A histidine sits beside a proline in a loop of our target, a RiboL-PSP-HEPN domain-containing protein from Xanthomonadales. The rest of the site is mostly helical, rich in alanine and dotted with arginines. We started with a 75-residue minibinder that laid two helices against this surface, and in each round a script made replacements in the best design so far, the parent sequence. All structures and outcomes here were computed, and none was measured in an experiment.

Target sequence: MSIEELLAELDSWFNEPHLTPPRAKFLSKLATLEYCGWLEERFDELVINVSIECGVRDNEAIKAVIKATHGFTYKSHLREMLVAAIGERGVDAAERAMCLAHPNQLDTLVSALSTLKIARGHLAHNSSLATVPQQITIYAPSWCINQQRIVAKQISHFEVCLLAVSRAIHAAV

Starting binder: RRREEREERREEREERRERFEENFEEAMEVILEEAREGFEDEMPDEEVERKLREIREELEEIEDDLLDIIDERAD

Folding the sequences together gives this model.
Amino acid sequence: MSIEELLAELDSWFNEPHLTPPRAKFLSKLATLEYCGWLEERFDELVINVSIECGVRDNEAIKAVIKATHGFTYKSHLREMLVAAIGERGVDAAERAMCLAHPNQLDTLVSALSTLKIARGHLAHNSSLATVPQQITIYAPSWCINQQRIVAKQISHFEVCLLAVSRAIHAAV
Amino acid sequence: RRREEREERREEREERRERFEENFEEAMEVILEEAREGFEDEMPDEEVERKLREIREELEEIEDDLLDIIDERAD
């Protein structure tokens, strides 16, 4: 089952007649948490692929960085893992290529990941049954679907730039 | 003998540089093709071609920055 199929199924349940407020919160939490978990796994896979293309022979050091890095934000998590794989200058090169080839897409990706971190944090700190009066944003599963539609394309475009830089570096070895 | 060692190092550096340039050229082609697909939906073909030429020039500057990396890895 793909992440798109999972989110679509959660959205279908969310739109059923007579949905109760506690069930709506459960489905919104589940969609956000499942999507964030998928992003972490996707980024771990991306970093592994980049390191292989760069010619890293001992993947244990990269796997250790991945295991030690928790989350899916760009600057604090994904970028740190990428620097471990291809170095600061390699990441800078890939970022420059991405910004040239796909204007605004990297910035939009970074913002989307930050919004998801905030959304997850709100859900992790609030029970679905909580009655605490606090203004927090709870996103429907369809919001995660829309984020994935945009983010998947942006990740794919960035992956091309990252792998291109990695192949160039590898061939010099 | 020391002259022969210097010539061997020069040849190795030239071979690494040549491999790097070939791989980066292939990478540029992939990057430019994906950029073209995006730009074709937003602007006329003539403007797309001009923009891709500008991007190629910037990618060549990136190539120059990466050459320092390949020289350092030769050690």
């Amino acid at each position: 089952m793909s992440i798109e199929e999972l989110l679509a199924e959660l959205d279908s349940w969310f739109n059923e007649p007579h949905l109760t407020p506690p069930r709506a919160k459960f489905l919104s939490k589940l969609a956000t948490l499942e999507y964030c978990g998928w992003l972490e796994e996707r980024f771990d896979e991306l970093v592994i692929n980049v390191s292989i293309e760069c010619g890293v022979r001992d993947n244990e050091a990269i796997k250790a960085v991945i295991k030690a890095t928790h989350g899916f934000t760009y600057k604090s998590h994904l970028r740190e893992m990428l620097v471990a794989a291809i170095g600061e200058r390699g990441v800078d090169a890939a970022e420059r290529a991405m910004c040239l080839a796909h204007p605004n897409q990297l910035d939009t990706l970074v913002s989307a990941l930050s919004t998801l971190k905030i959304a997850r944090g709100h859900l992790a700190h609030n029970s679905s049954l909580a009655t605490v009066p606090q203004q927090i944003t709870i996103y429907a599963p369809s919001w995660c679907i829309n984020q994935q539609r945009i983010v998947a394309k942006q990740i794919s475009h960035f992956e091309v730039c990252l792998l291109a830089v990695s192949r160039a570096i590898h061939a010099a070895v | 003998r020391r002259r022969e060692e210097r010539e061997e190092r020069r040849e190795e550096r030239e071979e690494r540089r040549e491999r790097f340039e070939e791989n980066f050229e292939e990478a540029m082609e992939v990057i430019l093709e994906e950029a073209r697909e995006g730009f074709e939906d937003e602007m006329p073909d003539e403007e797309v071609e001009r923009k891709l030429r500008e991007i190629r020039e910037e990618l060549e500057e990136i190539e120059d920055d990466l050459l320092d990396i390949i020289d350092e890895r030769a050690d």

In the first round of our computational screen, L66K with I69W was predicted to weaken binding sharply. On the binder's second helix, L66 had rested against target A93 and V165, and I69 against target R89. The variant could not be placed reliably. Burying a charged lysine among nonpolar side chains was a plausible cause, though the bulky tryptophan may have contributed.

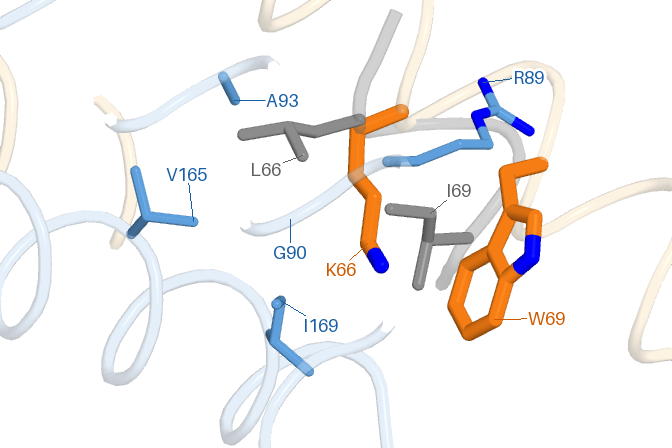
L66K and I69W near target R89, A93 and V165, with old side chains in gray, new ones in orange and target residues in blue. The close-ups each come from a single predicted structure, whose polar contacts are dashed; the text counts only contacts that most of the models share.

The binder with V30Y and L66K was a far weaker predicted hit than the parent sequence. V30 had only grazed target V160, and again no convincing complex emerged. Because both rounds shared L66K, suspicion fell on the lysine, although it was never tested alone.

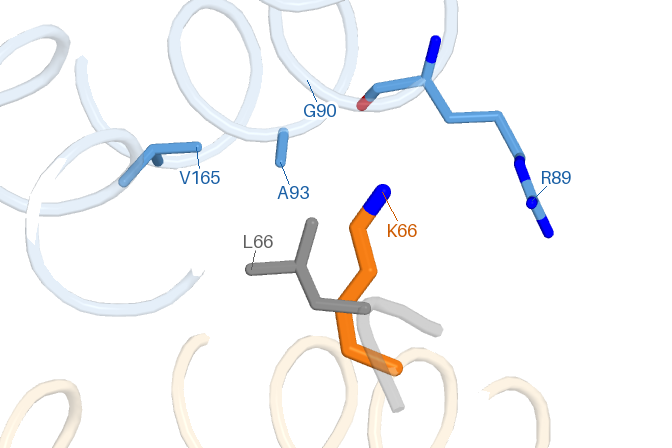
L66K overlaid on the earlier design's pose, near target A93 and V165.

When A27Y and L59M were introduced, modelled binding fell steeply. Binder A27 had met target A164, and L59 had met target A97, but the variant's position was uncertain. Two facing alanines let helices approach closely, so there may have been no room for a tyrosine.

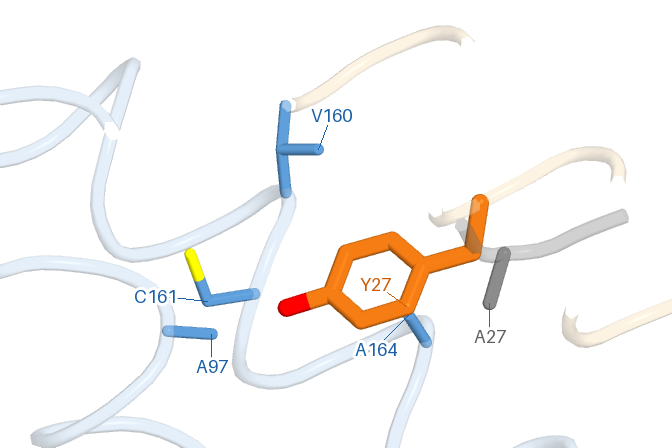
A27Y beside target V160, C161 and A164.

The screen predicted that I55Q with I62A would greatly weaken binding. I55 had leaned on target L100, while I62 had spanned target A93, R96 and A97. Making one polar and shortening the other probably removed too much hydrophobic surface, though there was no trustworthy structure to inspect. The starting design remained the parent sequence.

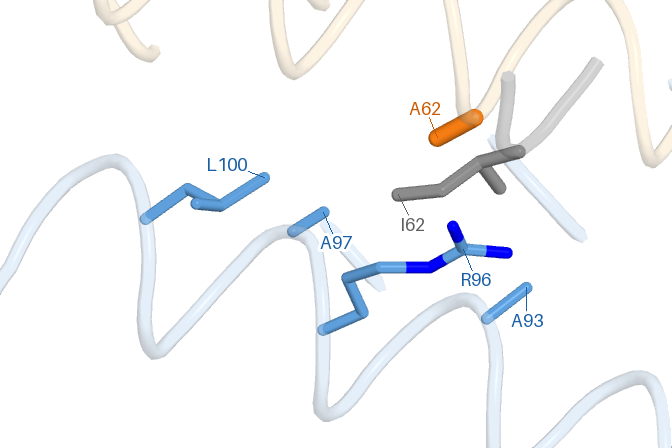
I62A among target A93, R96, A97 and L100.

The binder carrying E5T and G38E was a far stronger predicted hit, and it became the parent sequence. Position 5, in a binder loop, had no lasting contact before or after. G38 on the first helix had none either, but E38 lay against the target's loop histidine, H102, and hydrogen-bonded to it and to target Q105. That new polar reach seemed the likelier explanation, although the two replacements were not separated.

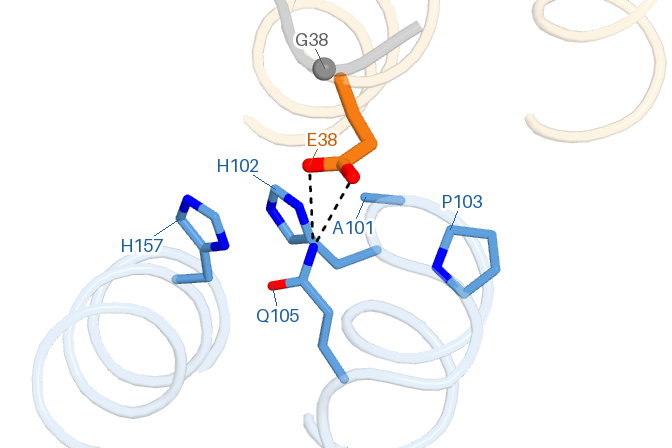
G38E beside target H102, P103 and Q105.

With I69Y and I70V introduced, computed binding improved, and both were kept. Y69 preserved the contact with target R89, reached target I169 and hydrogen-bonded to the backbone of target I86. Tyrosine can offer both a ring for packing and a hydroxyl that isoleucine lacks. V70 stayed against target A172.

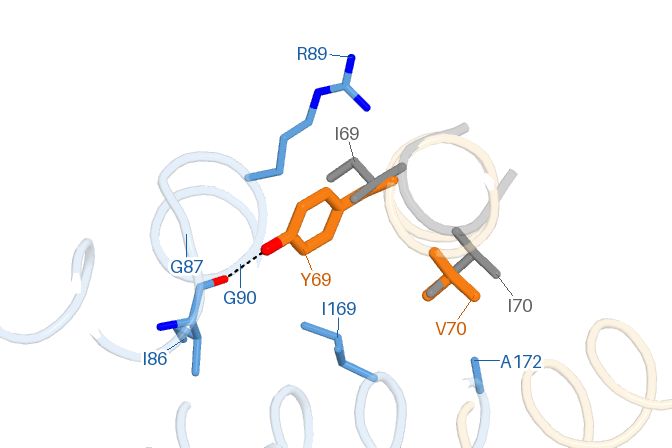
I69Y and I70V with target I86, R89, I169 and A172.

In the screen, F20V with E61G was predicted to leave binding about unchanged, so the parent sequence stayed. Valine touched target A168 and A172 just as phenylalanine had, suggesting that these alanines did not need a large ring. G61 gave up only a glancing contact with target R96.

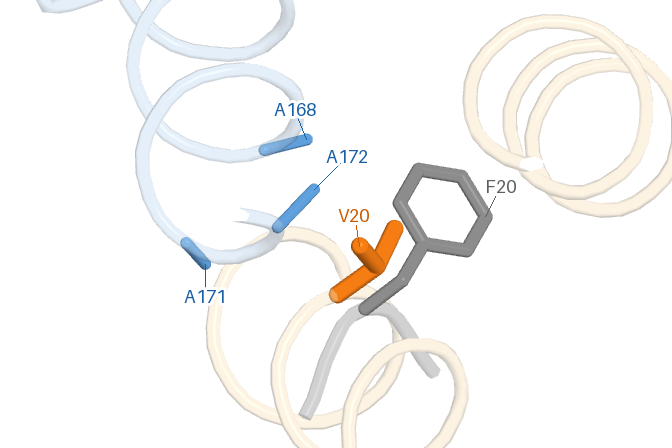
F20V facing target A168, A171 and A172.

Pairing F20V with N23S gave a stronger predicted hit, which became the parent sequence. V20 again met target A168 and A172, while S23 only skimmed target R167, A168 and A171, the last of which N23 had pressed against. Comparison with the previous round pointed toward the serine, unless E61G had masked a benefit from the valine. The contacts did not explain the gain.

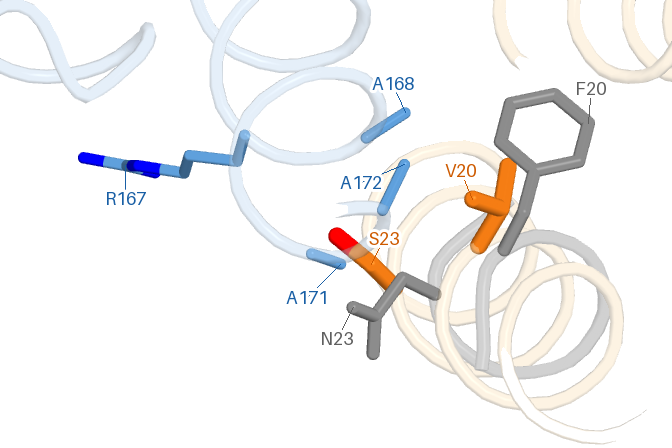
F20V and N23S along target R167, A168, A171 and A172.

Once R16K and Y69N went in, predicted binding dropped sharply. K16 kept little of the arginine's contact with target A172. N69 still touched target R89 and even hydrogen-bonded to it, but the bond to the backbone of target I86 was gone. A small amide may be a poor substitute for tyrosine's reach, though either replacement could have been responsible.

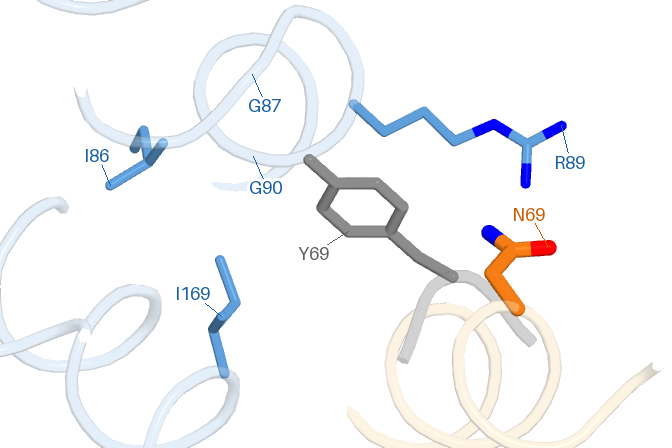
Y69N near target I86, R89 and I169.

Our screen predicted essentially no change from R19Q with E58Q, and neither was kept. Q19 stayed against target A171 but lost the arginine's hydrogen bonds to the backbone of target A171 and A172, so those bonds appeared dispensable. Q58 lay on target L100 as the similarly shaped glutamate had.

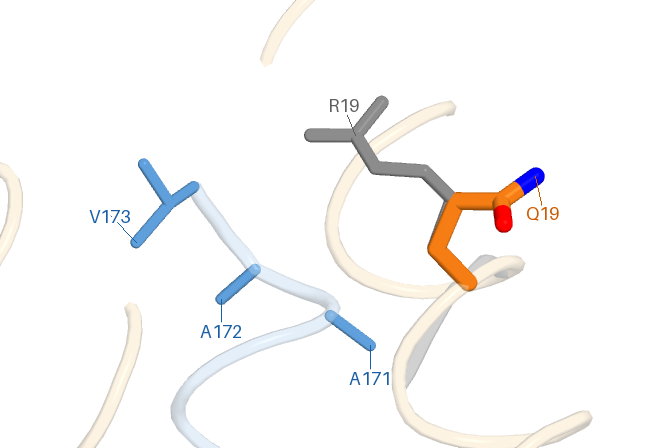
R19Q beside target A171, A172 and V173.

The binder with I55A and R73M was a comparable predicted hit and did not displace the parent sequence. A55 nearly lost touch with target L100, although binder L59 picked up that contact. M73 settled against target I169, which R73 had only brushed. A loss of packing in one place may have been repaid in another.

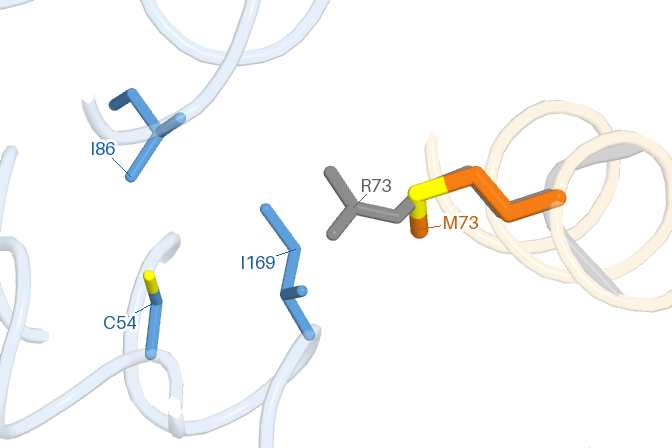
R73M near target C54, I86 and I169.

When R19F and E34M were introduced, modelled binding became much weaker. F19 lay on target A168 and A171 without the arginine's backbone hydrogen bonds. M34 met target A101 and H157, where E34 had made only faint contacts. Since Q19 had shed the same bonds harmlessly, a better clue may be that binder R16 and V20 lost target A172 and binder F24 lost target A168, as though the helix had been nudged.

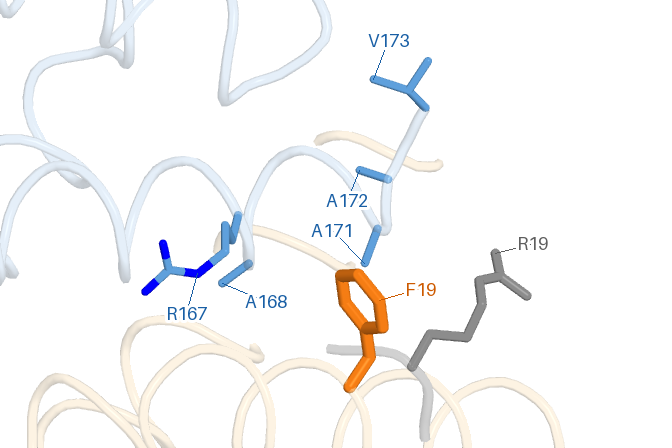
R19F with target R167, A168, A171 and A172.

In the screen, E61D with I62W was predicted to weaken binding. Position 61 grazed target R96 either way. W62 kept the isoleucine's partners, target A93, R96 and A97, and added a hydrogen bond to the A93 backbone. Yet binder V20 lost target A168 and binder F24 lost target A164, so accommodating the large ring may have unsettled the other helix.

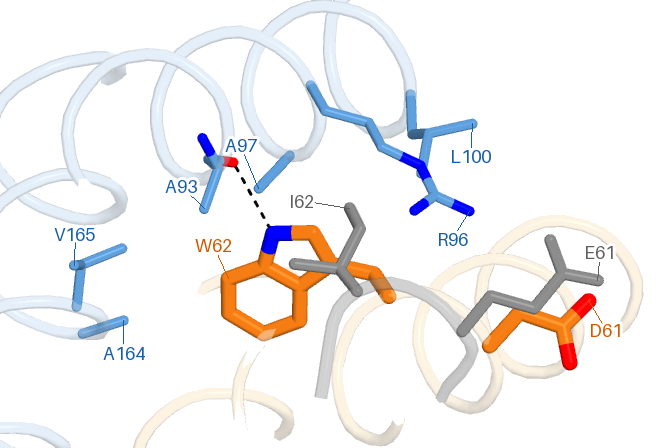
I62W and E61D near target A93, R96 and A97.

The E58K and D65V binder was predicted to be on a par with the parent sequence, which was retained. K58 still lay on target L100 despite the reversed charge, consistent with a contact made through side-chain carbons. V65 gave up the aspartate's salt bridge to target R96. Such pairs often contribute little when water competes for both charges.

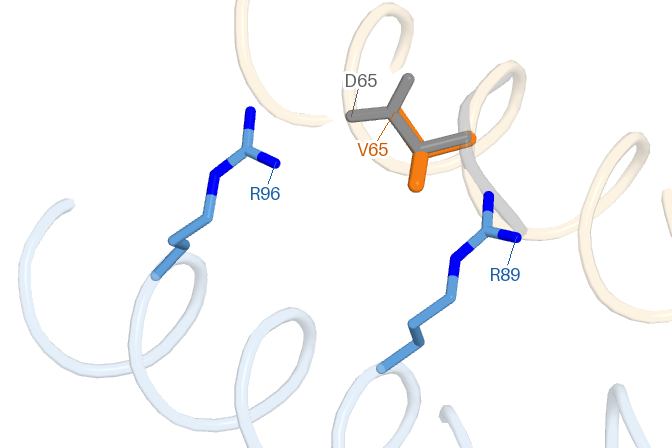
D65V beside target R89 and R96.

With S23T and E38G introduced, computed binding stayed about the same, and neither was carried forward. G38 lost the hydrogen bonds to target H102 and Q105, along with a salt bridge that E38 had by then formed with target K153. T23 sat more snugly than serine against target R167, A168 and A171. Either that packing compensated, or E38 mattered less here than its arrival had suggested.

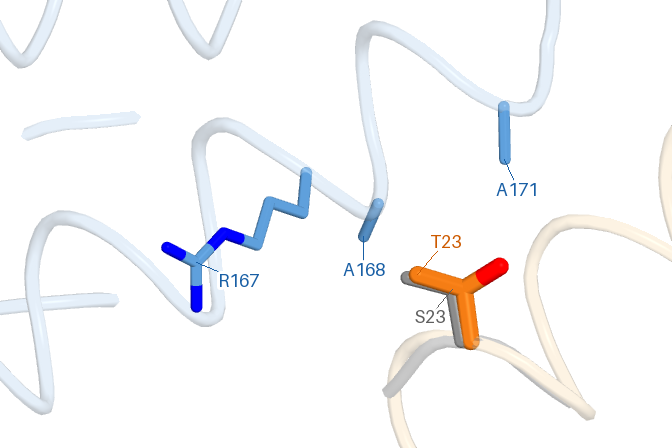
S23T facing target R167, A168 and A171.

The screen predicted much weaker binding for I62F with D65H. F62 held target A93 and R96 but lost A97, and H65 made no salt bridge to target R96. Binder F24, I31 and F39 also lost contacts. Because V65 had managed without the bridge, a poorly fitting ring at position 62 was the likelier cause.

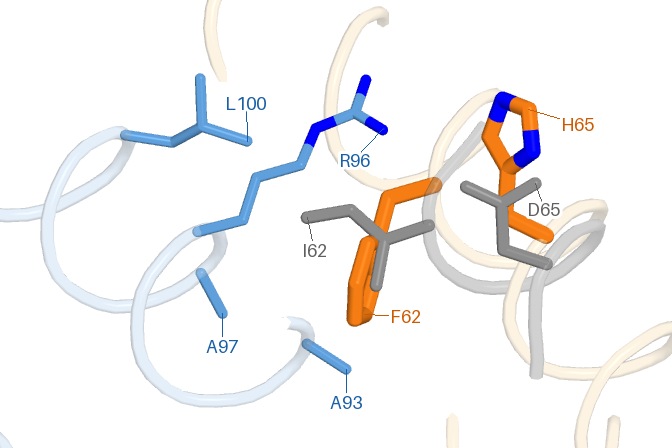
I62F and D65H with target A93, R96, A97 and L100.

The binder with A35G and E38D was a comparable predicted hit, so the parent sequence stood. G35 loosened the alanine's contact with target A101. The shorter D38 still hydrogen-bonded to target H102 and Q105 but no longer paired with target K153, suggesting that this salt bridge was also optional.

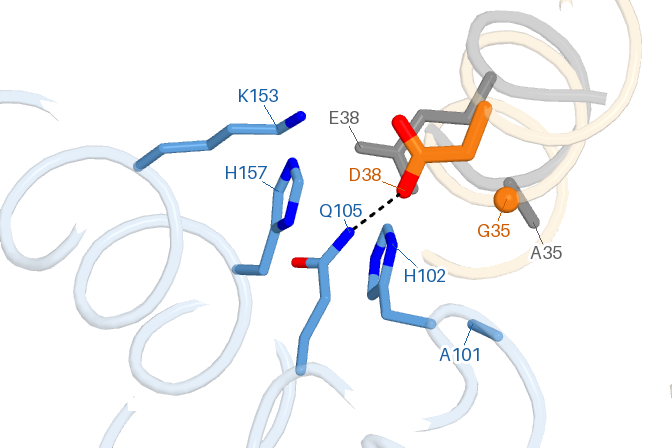
E38D and A35G near target A101, H102, Q105 and K153.

The best design overall came from round eight and was predicted to bind far better than the start. It carried E5T, F20V, N23S, G38E, I69Y and I70V.

Final binder: RRRETREERREEREERRERVEESFEEAMEVILEEAREEFEDEMPDEEVERKLREIREELEEIEDDLLDYVDERAD

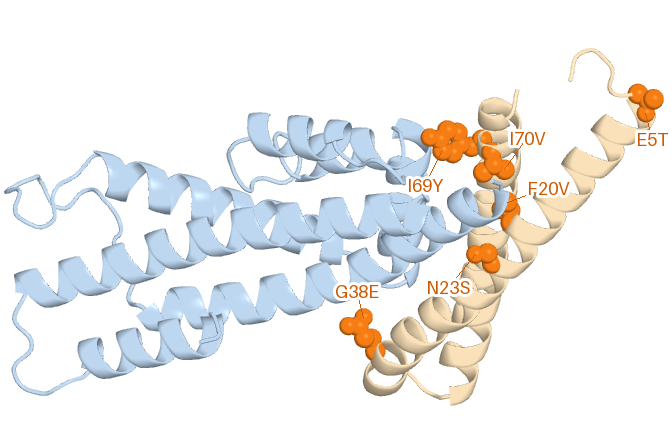
The final complex, with the target in pale blue, the binder in pale orange and side chains that differ from the start as orange spheres.

Replacements always came in pairs, so the preferences of single positions remain inferences. Above all, the predictions favored a close, nonpolar fit over the target's alanines. On the binder, that meant I62 against target A93, R96 and A97, L66 against target A93 and V165, and a small A27 opposite target A164, with binder F24 and L59 packing alongside. Valine sufficed at binder positions 20 and 70, and serine or threonine suited position 23.

Around that core, the predictions favored a tyrosine at binder position 69 reaching the backbone of target I86. An acidic side chain at position 38 suited target H102 and Q105, though it was not indispensable. Binder position 58 accepted a change of charge, and the salt bridge from position 65 could be spared. The choices to avoid were those that accompanied weaker predicted binding: lysine at 66, alanine or an aromatic ring at 62, asparagine or tryptophan at 69, and bulky rings at 19 or 27.